Scientist: How does a small protein grip a surface where greasy side chains lie among charged ones, when every polar group it buries must give up water? That is the problem at this site on a rhodanese domain-containing protein from a Marinimicrobia bacterium.

The target sequence is: MGNAQTMQKISFEDMQIAIKNKESYIIINTLPEGEQFCLIFNSIHCSREEALINNHIRGTKQVKIIVYGRNSNDEKIYKKYQQLMQLGFLNVYVYMGGLFEWLLLQDIYGFDEFPTTQKQLDFLKYKPPQRLNVSLLEY

The starting minibinder, 70 residues long, is: SRAKAIKRFGKLSVKELIAELEQRANAARQVPKEDRPLFLVSFGIQRIVFEQKGSKEGVDLADRYIKEFQ

Predicted starting complex, target first:
Amino acid sequence: MGNAQTMQKISFEDMQIAIKNKESYIIINTLPEGEQFCLIFNSIHCSREEALINNHIRGTKQVKIIVYGRNSNDEKIYKKYQQLMQLGFLNVYVYMGGLFEWLLLQDIYGFDEFPTTQKQLDFLKYKPPQRLNVSLLEY
Amino acid sequence: SRAKAIKRFGKLSVKELIAELEQRANAARQVPKEDRPLFLVSFGIQRIVFEQKGSKEGVDLADRYIKEFQ
């Protein structure tokens, strides 16, 4: 049984609350450094993550941290969650839908409901990989 | 909210709404089955808007995609 089974998962509605209360949350992502162009609004660019986390390691570790990734299959979410828990942070949450779900919801309901730092209309760029068609994946 | 999505899609012409529907159906084909529920929500909202605009063609097309991706 891995620690992933104990992750505190939150909904897109919880994310909508968190981005409106940026003073109360540190929102970080697991996207590669070269893919930080479009992030969920009020989330931290990956270049700022280490400094912010290190600043809180020496304190009470009661800050609320939200982690999201590319999509629901992003394995880096689990690794980041485990790292934060091992550092002793008390309030770590995971938005499993990730940027893919957020952009799909933005496409349906609008930018104002699901804001991002930039507009990215091609939400398929972030889709989960297909697994049942292995021969195509080898291309 | 569903009401805001209906209002937003309602600003599109029938022709534009059909193009959006085709785009979303094509996108739905490219994602795993477990990620398709939000596309079904979108198709349902577009169907409502086609009904409001009196487009039988649009309603029938939306119904076909709903059936395809269920």

Colleague: The structures and outcomes here all come from computation, and none is measured. In the starting model, the binder covers a helical stretch of the target that includes Leu104, Asp107, Ile108 and Tyr109, along with a patch from Phe123 to Pro128. Each step is compared with the baseline, the best design so far.

Scientist: Is there any binding penalty from changing the binder's Arg8 to Gln?

Colleague: Yes, a large predicted penalty. Arg8, in helix 1, hydrogen bonds to the target backbone at Asp107 and Ile108, and with Gln the binder has no reliable placement. Gln is shorter and uncharged, so it probably cannot reproduce those bonds.

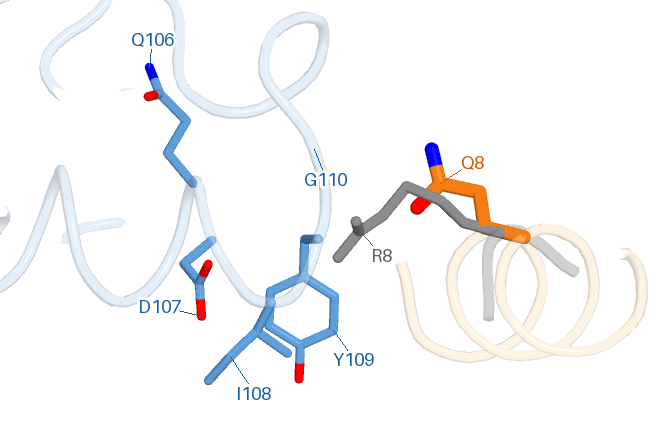
Arg8 to Gln beside target residues Gln106 through Gly110, with the old side chain in gray, the new one in orange and the target's residues in blue. The close-ups each come from a single predicted structure, whose polar contacts are dashed; the text follows the consensus of the predictions, so the two can differ.

Scientist: Would Ser42 to Thr make a stronger or a weaker candidate?

Colleague: Neither; predicted binding is about equivalent. Ser42, in helix 3, rests against the target's Ile108. Thr only grazes that residue, but the binder's Leu38 and Val41 now reach it, which may compensate. Ser stays.

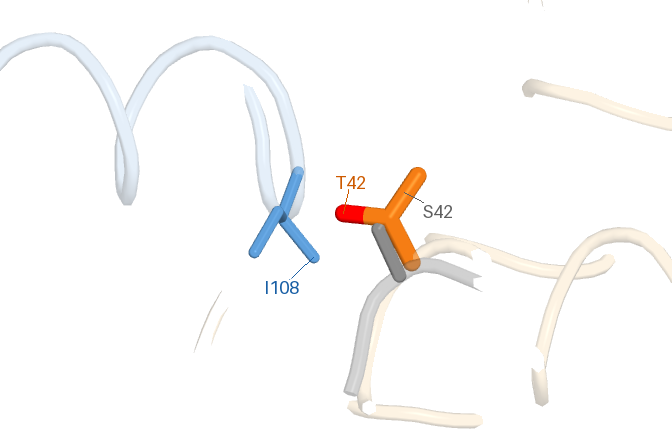
Ser42 to Thr beside the target's Ile108.

Scientist: Before I order Phe9 to Tyr together with Leu38 to Glu, does the pair hurt binding?

Colleague: Yes, predicted binding suffers badly. Phe9, in helix 1, only brushes the target's Ile108, while Leu38, in helix 3, lies against its Leu104 and Leu105. The variant cannot be placed with confidence. Burying a carboxylate against leucines is a plausible cause, though the two replacements aren't separated.

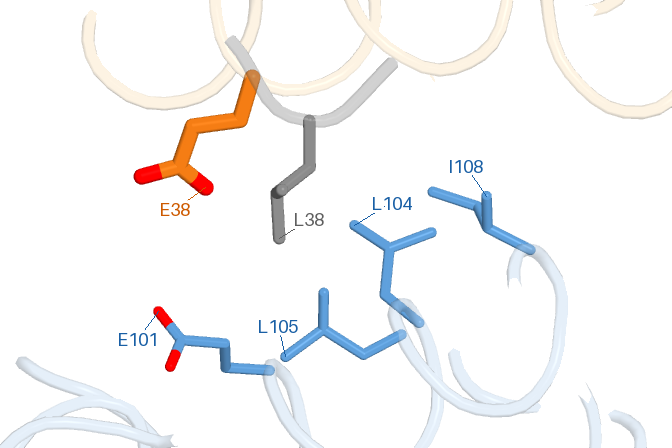
Leu38 to Glu, laid onto the earlier design's pose, with target residues Glu101, Leu104, Leu105 and Ile108.

Scientist: Tell me what Pro32 to Ala does to the interaction.

Colleague: Nothing notable; it holds in the prediction. This loop proline sits against the target's Pro128, and Ala makes no lasting contact, so that touch seems dispensable here. With nothing gained, Pro stays.

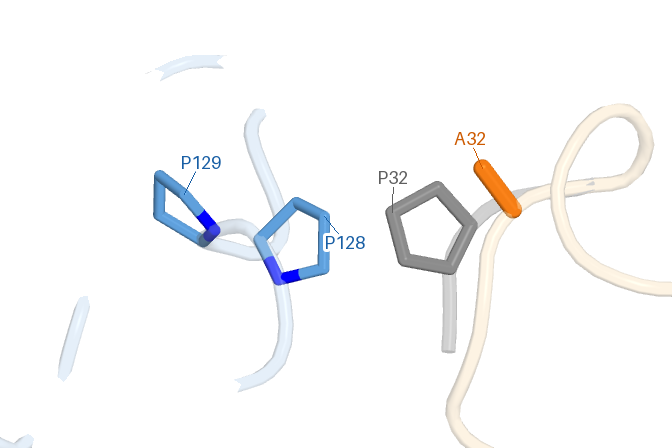
Pro32 to Ala near the target's Pro128 and Pro129.

Scientist: Would Phe39 to Leu help or hurt?

Colleague: Hurt, the prediction says. From helix 3, Phe39 meets both Leu104 and Phe123 of the target, and with Leu no convincing bound arrangement emerges. Being hydrophobic is apparently not enough; bridging those residues may take the broad aromatic ring.

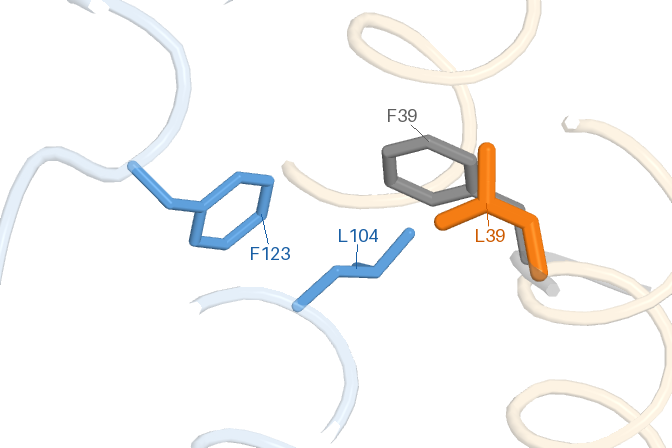
Phe39 to Leu with the target's Leu104 and Phe123.

Scientist: Relative to the baseline, would Ser42 to Tyr raise or lower binding?

Colleague: It is expected to leave binding about unchanged. Tyr keeps the contact with the target's Ile108. Elsewhere, binder Arg24 gains contact with target Phe123, while binder Lys4 loses its salt bridge to target Glu113, perhaps an even trade. The starting design remains the baseline.

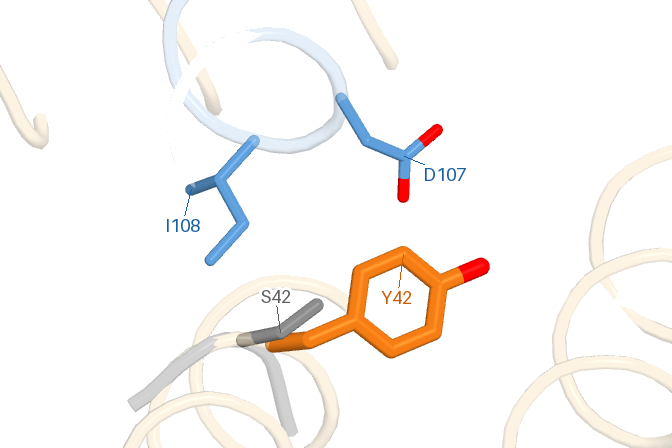
Ser42 to Tyr beside the target's Asp107 and Ile108.

Scientist: Any penalty from Pro37 to Asp?

Colleague: None; it's a large predicted bonus, and Asp37 joins the baseline. The contacts don't explain it: neither residue steadily touches the target, and binder Val31 even loses contact with target Lys127. Asp often suits the beginning of a helix, as here in helix 3, but so does Pro, so the cause stays open.

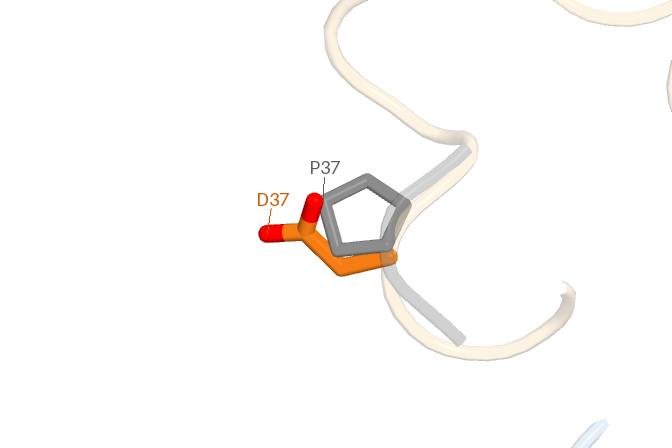
Pro37 to Asp, with no target residue close enough to be drawn.

Scientist: Is the Gln30 to Ala variant a stronger or a weaker candidate?

Colleague: Weaker, by prediction. In the baseline, Gln30 of helix 2 leans on the target's Leu124 and makes a backbone hydrogen bond to its Lys127. Ala keeps that bond, and both it and binder Val31 lie against Lys127, but the Leu124 contact goes. The longer side chain's reach seems to be worth more.

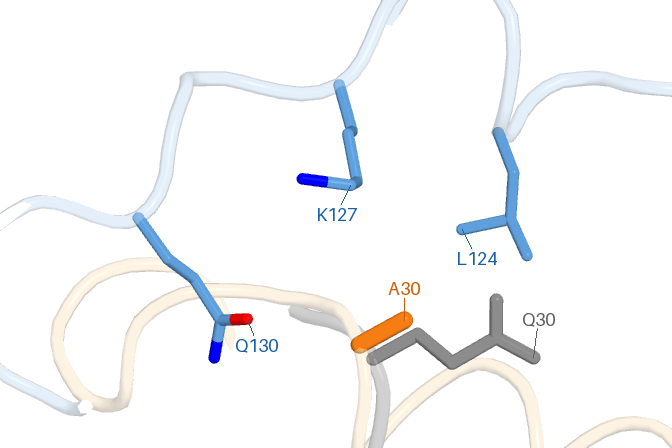
Gln30 to Ala with target residues Leu124, Lys127 and Gln130.

Scientist: Before Arg2 to Phe goes on the order sheet, does it hurt?

Colleague: Yes, modelled binding suffers. Either residue, at the start of helix 1, only skims the target's Tyr109, and the binder's Ser1 loses its contact with that ring. Phe apparently adds greasy surface without finding a partner for it.

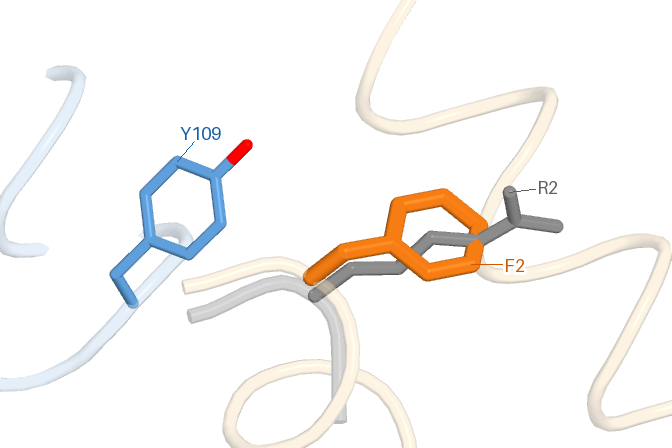
Arg2 to Phe near the target's Tyr109.

Scientist: What do Ala27 to Glu and Pro32 to Leu do together?

Colleague: They greatly loosen the predicted interaction. Glu27, in helix 2, still meets the target's Phe123 and Leu124. Pro32 touches target Pro128 and Gln130 in this baseline, whereas Leu merely brushes Pro129, and binder Ser1 again leaves target Tyr109. A charge on a hydrophobic patch, a poorly fitting loop or both could be responsible.

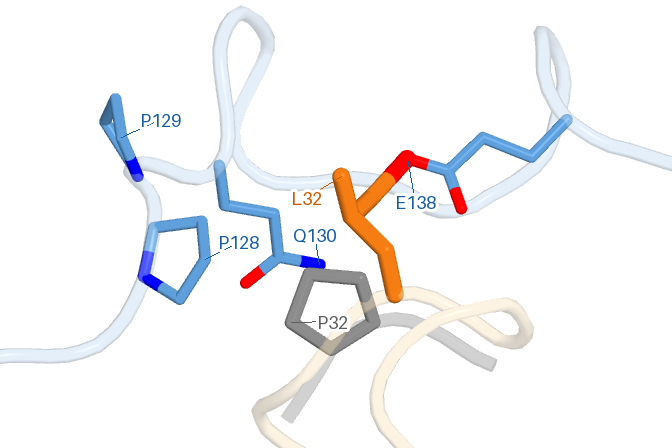
Pro32 to Leu with target residues Pro128, Pro129, Gln130 and Glu138.

Scientist: Would Ala27 to Asn help or hurt?

Colleague: It is predicted to help, and Asn27 is carried forward. Like Ala, it lies against the target's Phe123 and Leu124. Binder Leu38 gains contact with target Ile108, while binder Asp35 loses a hydrogen bond to target Ser72. A somewhat larger, uncharged side chain may fill the space better.

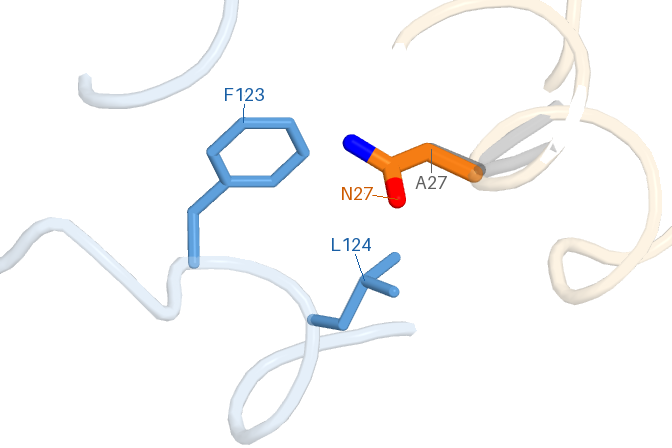
Ala27 to Asn beside the target's Phe123 and Leu124.

Scientist: Against that baseline, should Ser42 to Met raise or lower binding?

Colleague: Lower it sharply, according to the prediction. Met reaches beyond the target's Ile108 to Leu104 and Asp107, while binder Pro32 loses target Gln130. Bulk alone is an unlikely cause, since Tyr is tolerated. Met may intrude where it disturbs the binder's seating; touching more residues need not mean fitting better.

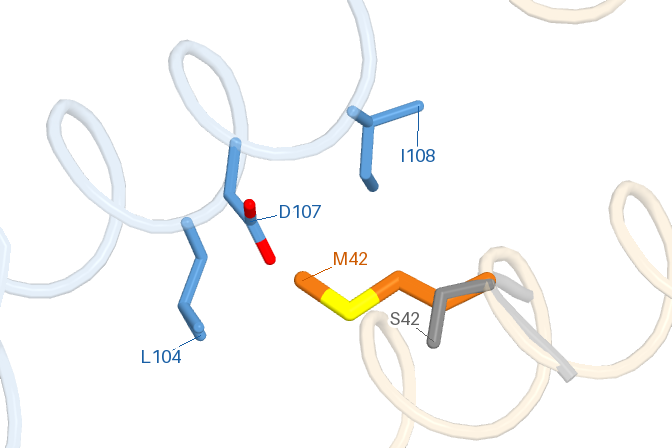
Ser42 to Met with target residues Leu104, Asp107 and Ile108.

Scientist: Does Ser1 to Val carry a binding penalty?

Colleague: Yes, a computed penalty. At the binder's N-terminus, Val settles against the target's Tyr109, which Ser only grazes in this baseline. But binder Leu38 loses target Ile108, so a gain at the edge may come at the expense of central packing.

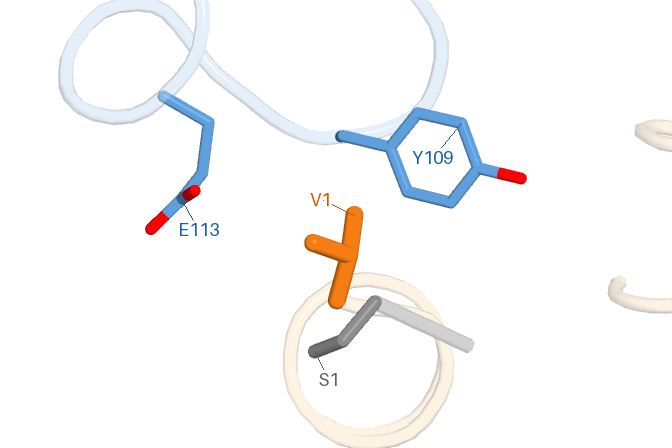
Ser1 to Val near the target's Tyr109 and Glu113.

Scientist: Would Asp60 to Glu give a stronger or a weaker candidate?

Colleague: Neither; the two look equivalent in the prediction. This helix 4 position has no persistent target contact with either residue, and the replacement preserves the charge. Asp stays.

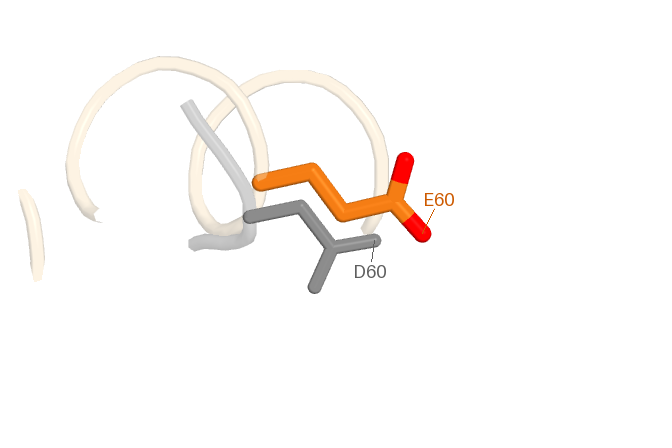
Asp60 to Glu, with no target residue near enough to be drawn.

Scientist: If I order Lys4 to Asn with Ser42 to Leu, does binding suffer?

Colleague: No, the pair is predicted to be essentially neutral and isn't kept. Lys4, in helix 1, lies against the target's Glu113 and forms a salt bridge with it. Asn instead hydrogen bonds to Glu113 and the backbone of target Tyr109, while Leu42 keeps the Ile108 contact. Binder Ser1 adds a backbone hydrogen bond to Glu113, and binder Arg24 meets target Phe123. The new bonds may stand in for the salt bridge.

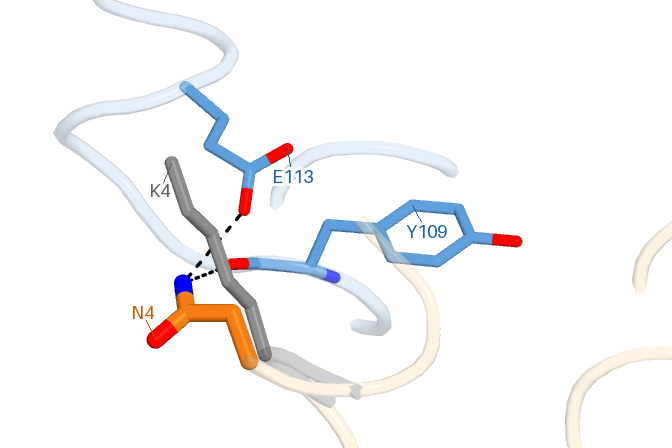
Lys4 to Asn with the target's Tyr109 and Glu113.

Scientist: Say what Arg2 to Glu plus Glu20 to Leu does to the interaction.

Colleague: It tightens the modelled interaction, and both replacements enter the baseline. Position 2 still only skims the target's Tyr109, and position 20, in helix 2, has no steady contact before or after. Binder Arg24 gains packing against target Phe123, but that also appears in neutral steps. The contacts leave the gain unexplained, and neither replacement can take the credit alone.

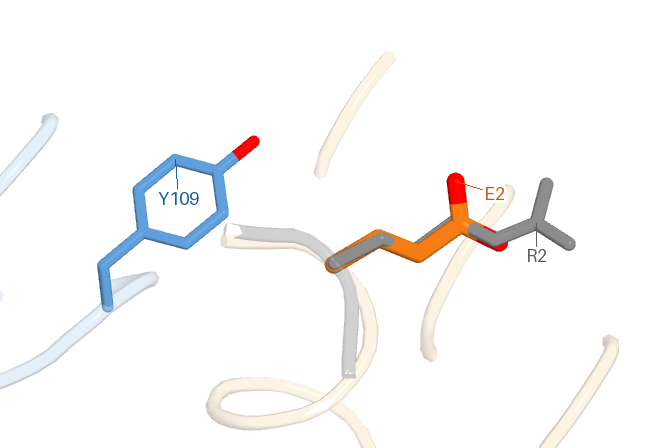
Arg2 to Glu near the target's Tyr109.

Scientist: Would Ala5 to Gln with Phe39 to Val help or hurt?

Colleague: Hurt, and severely, in the prediction. Ala5, in helix 1, nestles against the target's Ile108 and Tyr109, and Phe39 spans its Leu104 and Phe123. The variant finds no dependable position on the target. Gln may crowd a tight spot while Val leaves a hollow, which would fit the Leu39 result, but their shares are unknown.

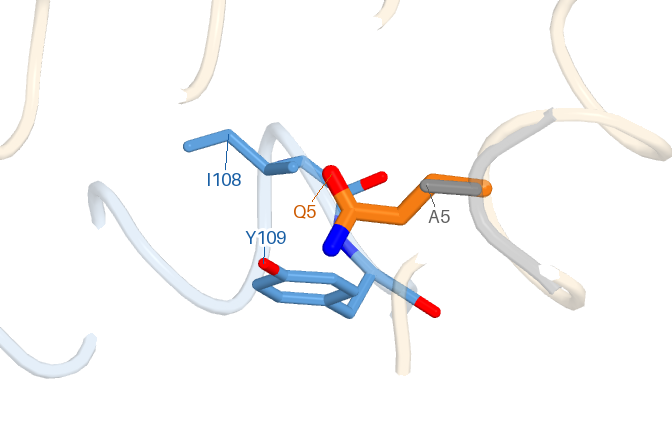
Ala5 to Gln, laid onto the earlier design's pose, with the target's Ile108 and Tyr109.

Scientist: Which design comes out best overall?

Colleague: The one carrying Arg2 to Glu, Glu20 to Leu, Ala27 to Asn and Pro37 to Asp. It is predicted to bind far better than the start, with a confidently modelled interface.

Its sequence is: SEAKAIKRFGKLSVKELIALLEQRANNARQVPKEDRDLFLVSFGIQRIVFEQKGSKEGVDLADRYIKEFQ

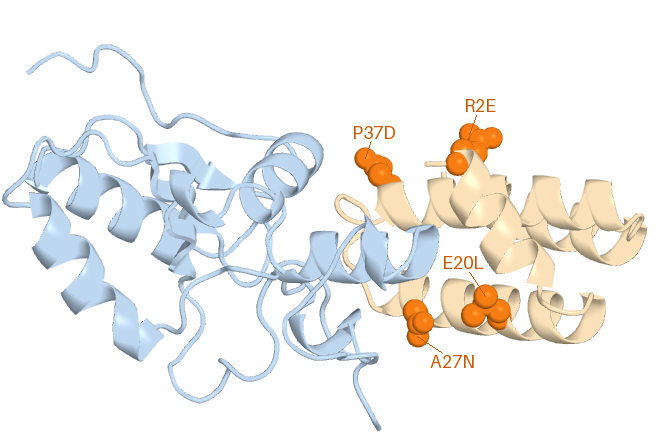
The whole final complex, with the target in pale blue, the binder in pale orange and the side chains that differ from the start as orange spheres.

Scientist: So what does this target want from a binder?

Colleague: The predictions favor a hydrophobic center with polar anchors around it. In the center, binder Leu38 covers target Leu104, Leu105 and Ile108, aromatic Phe39 bridges target Leu104 and Phe123, and small Ala5 fits against target Ile108 and Tyr109. Around them, binder Arg8 holds the target backbone, Arg24 pairs with target Asp107, and Lys4 pairs with target Glu113, where hydrogen bonds may also serve.

By the target's Leu124, they favor uncharged Asn27 and Gln30 over alanine. They also favor Asp37, and Glu2 together with Leu20, though none of these makes a firm target contact. Binder position 42 accepts Ser, Thr or Tyr, and Leu at least alongside Asn4.

In the binder, they argue against Gln at 8, a smaller aliphatic residue at 39, Met at 42, and the greasy Val1 or Phe2 at the tip. Glu at 27 or 38, facing hydrophobic target residues, and Gln at 5 also look worth avoiding, though each appears only in a paired replacement.